# Editing a minibinder against a nuclear transport factor 2 family protein

The starting design is a 65-residue minibinder that rests two helices against a nuclear transport factor 2 family protein from Microbacteriaceae.

Target sequence: MRRSHRLVAPAMLAALLLSGCVPSDPTPTPPPTPDATPVFASEEEALAAAEEAYGKYLETVAVVMADGGAKPERLRPLLTEELFEQESAGYEEFASNGWRGVGSTTFTMQLQRADLAAGGVVAYVCDDRSGLDIVDAEGRSVVLGDRPDLAASVVEFVWHDSLVLSSQEAWDGGGVC

Starting binder: SRERIRRKYRELLVALRILRRALRRVSSSSSSSSSSSRRARRAILKAIRRVIGIIKFLKKYYGAV

In the binder's first helix, Arg2 and Ile5 reach the target loop around Val142, and Lys8 pairs with target Glu93. Its second helix lays Arg50, Ile54 and Phe57 along target residues Ala89 to Phe94, with binder Lys60 and Tyr61 near target Arg129 and Ile134, respectively.

Nothing here is measured: the structures are predicted, and each edit's effect is inferred from a computed rating of the interface. Each variant edits the parent sequence, the best binder so far.

## p.Lys60Ser

Problem: Binder Lys60 lies against the like-charged target Arg129 and hydrogen-bonds to target Gln168. What does a small, uncharged serine do here?

Solution: The edit is predicted to be neutral. Ser60 keeps only a backbone hydrogen bond to Arg129. Relief from repulsion may offset the lost contacts.

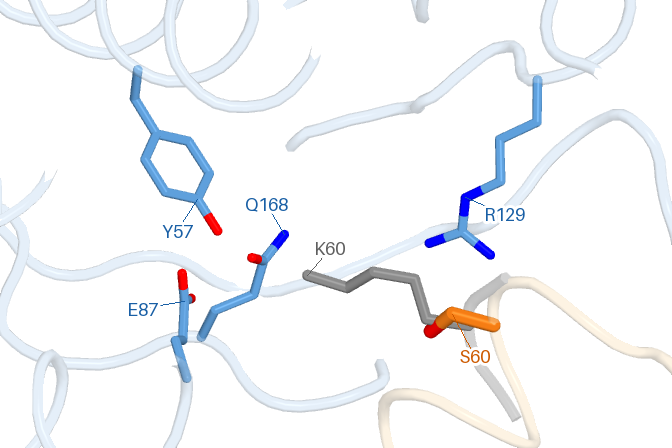
p.Lys60Ser, with the old side chain gray, the new one orange, and target residues, including Arg129 and Gln168, blue. Only one of the repeated predictions is pictured each time, with dashes for its possible hydrogen bonds; the text follows the consensus of the predictions, so the two can differ.

## p.Tyr61Glu

Problem: Binder Tyr61 nestles against target Met65, Leu132 and Ile134. What happens when an acid replaces the ring?

Solution: The variant ties with the parent sequence. Glu61 retains Met65 and a backbone hydrogen bond to target Arg147, while a new salt bridge to target Arg129 perhaps repays the lost packing.

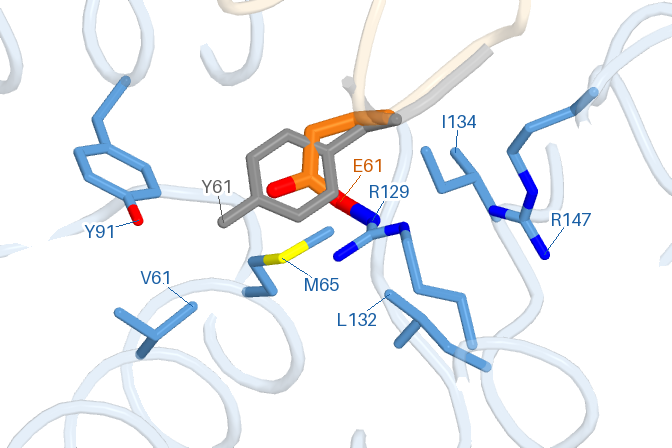
p.Tyr61Glu among target Met65, Arg129, Leu132 and Ile134.

## p.Arg50Gln

Problem: Binder Arg50 touches target Ala89 and forms a salt bridge with target Glu92. Does its charge matter?

Solution: Neither gain nor loss is predicted. Gln50 merely grazes Ala89, suggesting that the bridge contributes little.

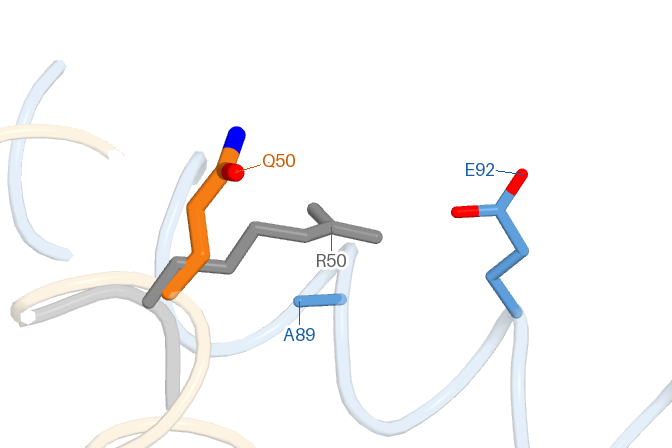
p.Arg50Gln beside target Ala89 and Glu92.

## p.Ser32Ala + p.Ile52Thr

Problem: Neither Ser32, in the binder's loop, nor Ile52, in its second helix, steadily touches the target. What follows from editing both?

Solution: The pair is superior by the score and becomes the parent sequence. Neither new residue makes a lasting contact, so the contacts leave this gain unexplained.

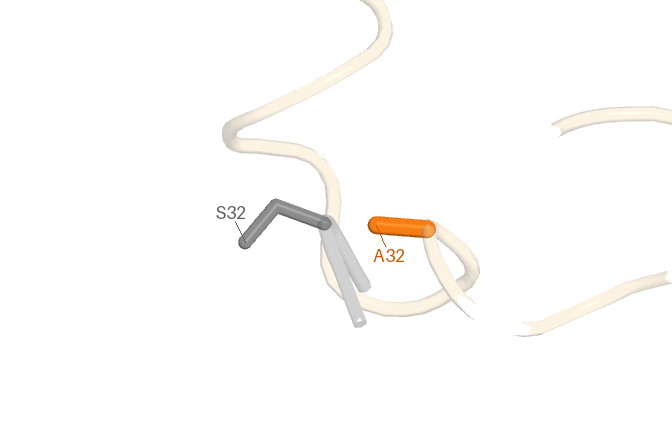
p.Ser32Ala, with no target residue near enough to draw.

## p.Arg2Trp + p.Tyr62Trp

Problem: Binder Arg2 hydrogen-bonds to the backbone of target Ser141 and Val143, while binder Tyr62 touches target Trp99, Ile134 and Val142. How do two tryptophans fare?

Solution: Together they are predicted to be neutral. Trp2 touches only target Leu144. Trp62 loses Ile134 but adds a hydrogen bond to the Val142 backbone, so losses and gains may cancel.

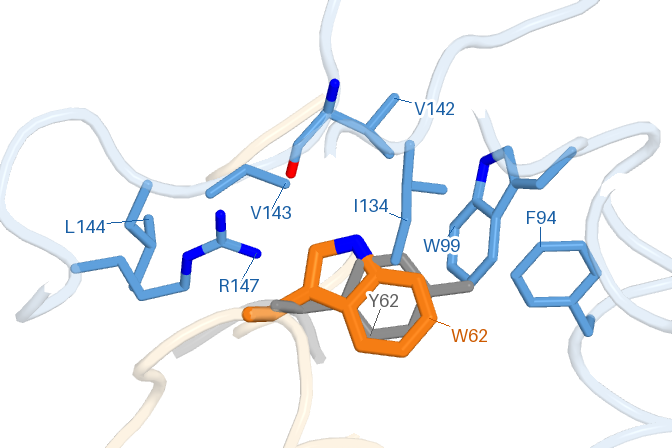
p.Tyr62Trp near target Trp99, Val142 and Leu144.

## p.Arg2Lys + p.Tyr61Met

Problem: Binder Arg2 holds the target loop, and binder Tyr61 meets target Met65, Leu132 and Ile134. Can another cation and a flexible hydrophobe stand in?

Solution: The result is a predicted loss. Lys2 lacks the bond to target Ser141, and Met61 gives up Leu132 and Ile134. Thinning both sites at once may be the cost.

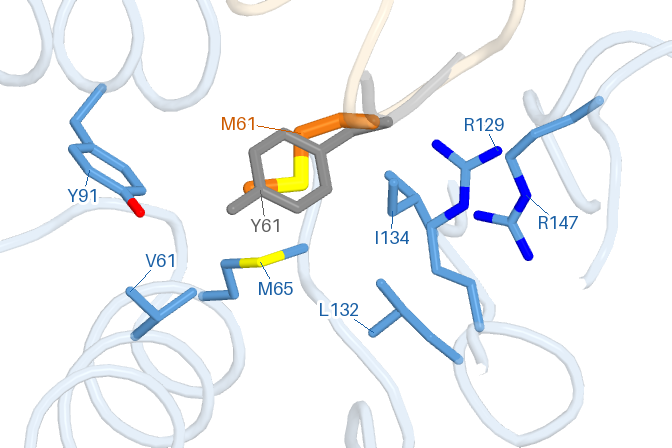
p.Tyr61Met among target Met65, Leu132 and Ile134.

## p.Arg2Met + p.Tyr61Met

Problem: Starting from those same contacts, what if both binder positions become methionine?

Solution: This variant is inferior by the score. Met61 reaches target Met65 and Ile134, while Met2 lies along the target loop without hydrogen bonds. Those missing bonds may matter, but the neutral Trp2 variant lacks them too, and methionine at binder position 61 is never tested alone.

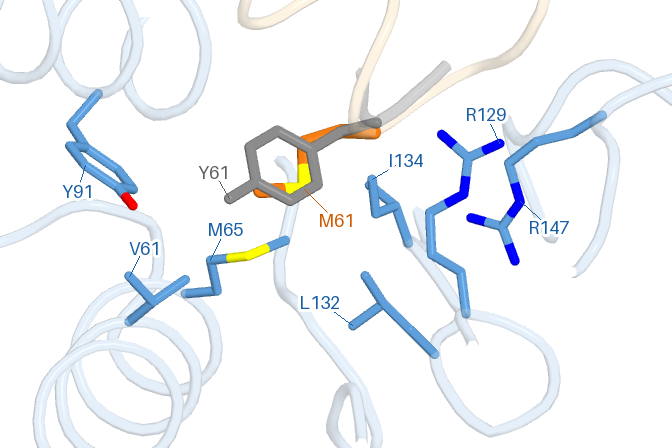
p.Tyr61Met with target Met65, Ile134 and Arg147.

## p.Ile54Trp + p.Lys60Glu

Problem: Binder Ile54 rests on target Ala89 and Glu93, and binder Lys60 adjoins target Arg129 and Gln168. What do added bulk and a reversed charge bring?

Solution: The combination is predicted to be deleterious. Glu60 gains a salt bridge to Arg129 but loses Gln168, Trp54 leaves Ala89, and binder Lys8 loses its bridge to Glu93. The large ring may fit poorly against the target helix, though neither edit is isolated.

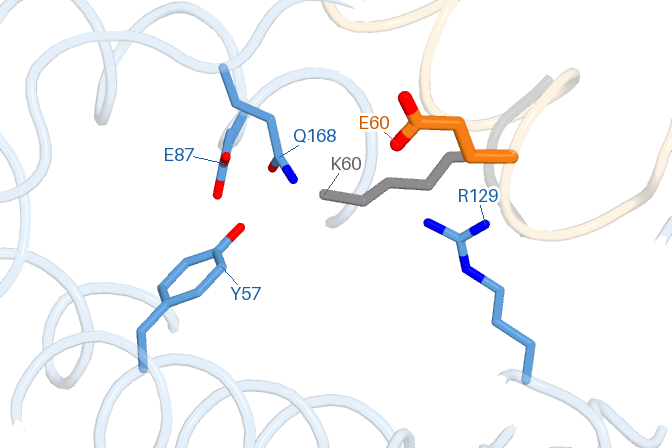
p.Lys60Glu beside target Arg129 and Gln168.

## p.Arg4Lys + p.Ile54Arg

Problem: Binder Arg4 only brushes target Asn97, and binder Ile54 touches target Ala89 and Glu93. What comes of lysine at the first site and arginine at the second?

Solution: The prediction is essentially unchanged. Lys4 makes no steady contact, while Arg54 keeps Ala89 and pairs with Glu93. A salt bridge seems worth about as much as the packing it replaces.

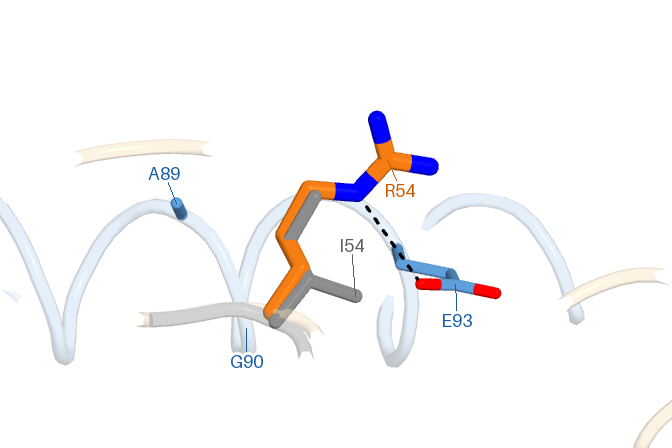
p.Ile54Arg beside target Ala89, Gly90 and Glu93.

## p.Phe57Ser + p.Tyr61Ile

Problem: Binder Phe57 covers target Met65, Gly90, Tyr91 and Phe94, and binder Tyr61 meets target Met65, Leu132 and Ile134. What happens without both rings?

Solution: A gain is predicted, and both edits enter the parent sequence. The binder shifts. Ser57 hydrogen-bonds to the Gly90 backbone, while Ile61 settles against target Trp99, Ile134 and Val142 and bonds backbone to backbone with target Leu144. Binder Arg49 and Thr52 now reach target Gln86, and Arg49 also pairs with target Glu85. Smaller side chains plausibly permit this new seating, but neither edit can take sole credit.

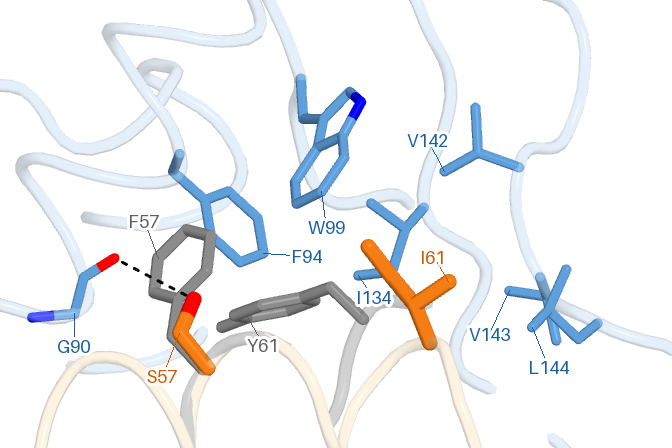
p.Phe57Ser + p.Tyr61Ile, with the old binder laid onto the new pose, near target Gly90, Trp99, Ile134 and Val142.

## p.Ser35Arg

Problem: Binder Ser35, early in the second helix, has no stable target contact. Does a long cation change anything?

Solution: The edit is neutral by the score. Arg35 also finds no partner, probably because it lies too far away.

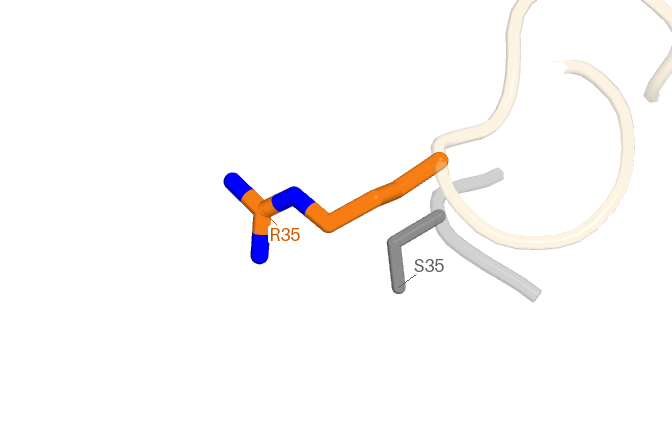
p.Ser35Arg, with no target residue close enough to show.

## p.Ile5Trp + p.Lys8Gly

Problem: Binder Ile5 leans on target Trp99, and binder Lys8 pairs with target Glu93. What if one grows and the other loses its side chain?

Solution: A large loss is predicted. Neither new residue holds a target contact. Tryptophan may not fit, and glycine both removes the charge and may loosen the helix.

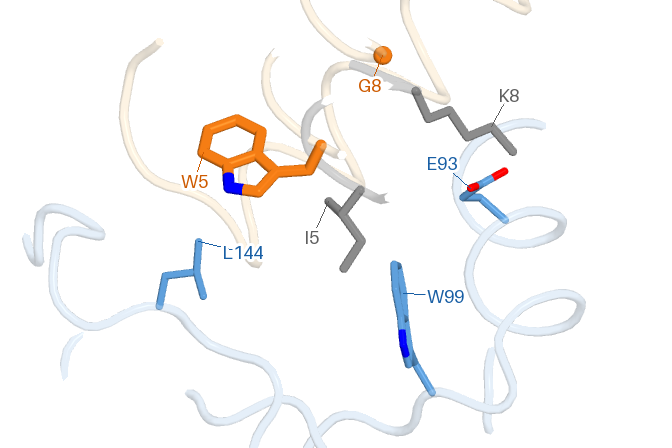
p.Ile5Trp + p.Lys8Gly with target Glu93, Trp99 and Leu144.

## p.Arg49Lys + p.Lys60Asn

Problem: Binder Arg49 engages target Glu82, Glu85 and Gln86. Since the shift, binder Lys60 lies against target Met65 and Phe94. How do lysine and asparagine compare?

Solution: The variant is far inferior by the score. Lys49 preserves arginine's contacts, whereas Asn60 trades Met65 and Phe94 for target Leu132. A short polar group in nonpolar surroundings is the likelier cause, though the edits are not separated.

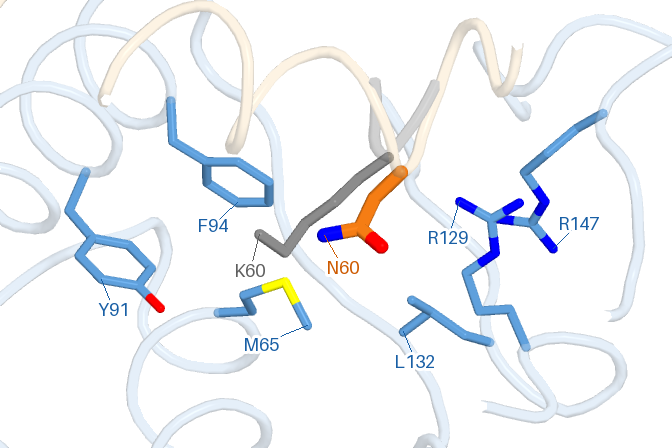
p.Lys60Asn among target Met65, Phe94 and Leu132.

## p.Lys60Leu

Problem: With binder Lys60 still against target Met65 and Phe94, what does leucine do?

Solution: It is predicted to be beneficial and joins the parent sequence. Leu60 touches target Phe94 and Arg129 and keeps a backbone hydrogen bond to target Arg147. It probably supplies nonpolar packing without placing a positive charge near those arginines.

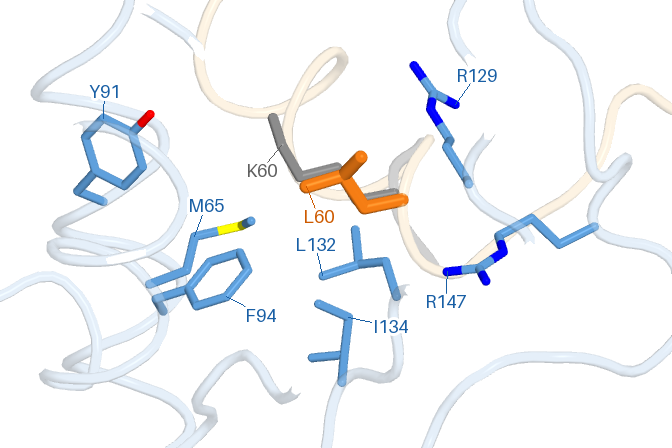
p.Lys60Leu among target Met65, Phe94, Arg129 and Arg147.

## p.Ile54Val

Problem: Binder Ile54 still sits on target Ala89 and Glu93. Does trimming one carbon matter?

Solution: The variant is level with the parent sequence, which stays. Val54 touches both residues, so the extra carbon appears dispensable.

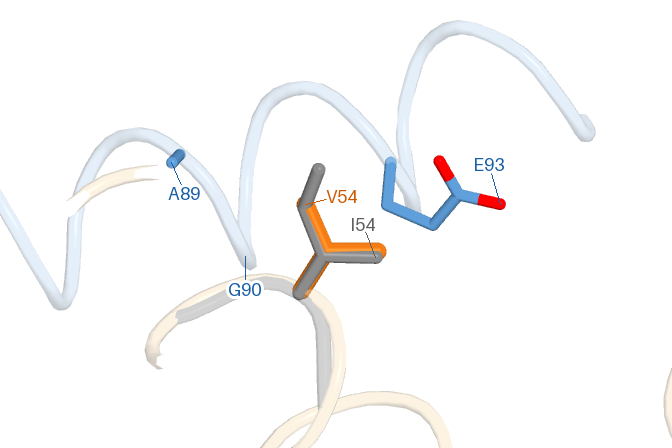
p.Ile54Val beside target Ala89, Gly90 and Glu93.

## What the predictions favor

The best design carries p.Ser32Ala + p.Ile52Thr + p.Phe57Ser + p.Lys60Leu + p.Tyr61Ile. It is far superior to the start by the score, and its interface is confidently predicted.

Final binder: SRERIRRKYRELLVALRILRRALRRVSSSSSASSSSSRRARRAILKAIRRVTGIIKSLKLIYGAV

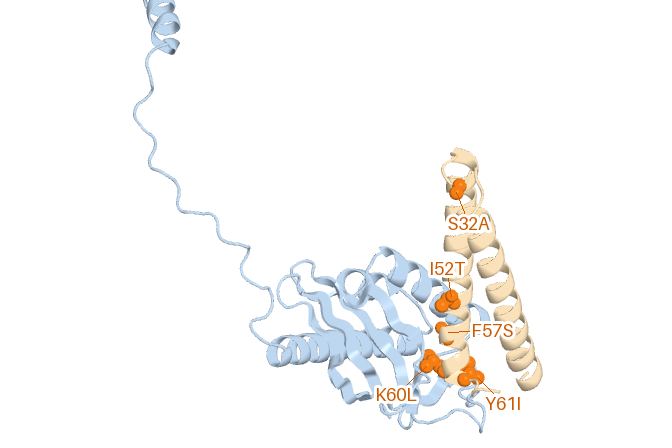
The final complex, with the target pale blue, the binder pale orange, and side chains that differ from the start as orange spheres.

The predictions favor a compact end to the binder's second helix: a small hydrogen-bonding residue at 57 against target Gly90, leucine at 60 against target Phe94, and a branched hydrophobe at 61 against target Trp99, Ile134 and Val142. Backbone hydrogen bonds tie this end to target Leu144 and Arg147.

Around that core, they favor keeping binder Ile5 on target Trp99 and cations at binder positions 8 and 49 facing target Glu93 and Glu85. Binder position 54 accepts isoleucine or valine, and extra salt bridges bring no reliable gain. The combinations to avoid, all tested only as pairs, are binder Trp5 with Gly8 and Lys49 with Asn60 above all, then Trp54 with Glu60, and Met61 with Lys2 or Met2.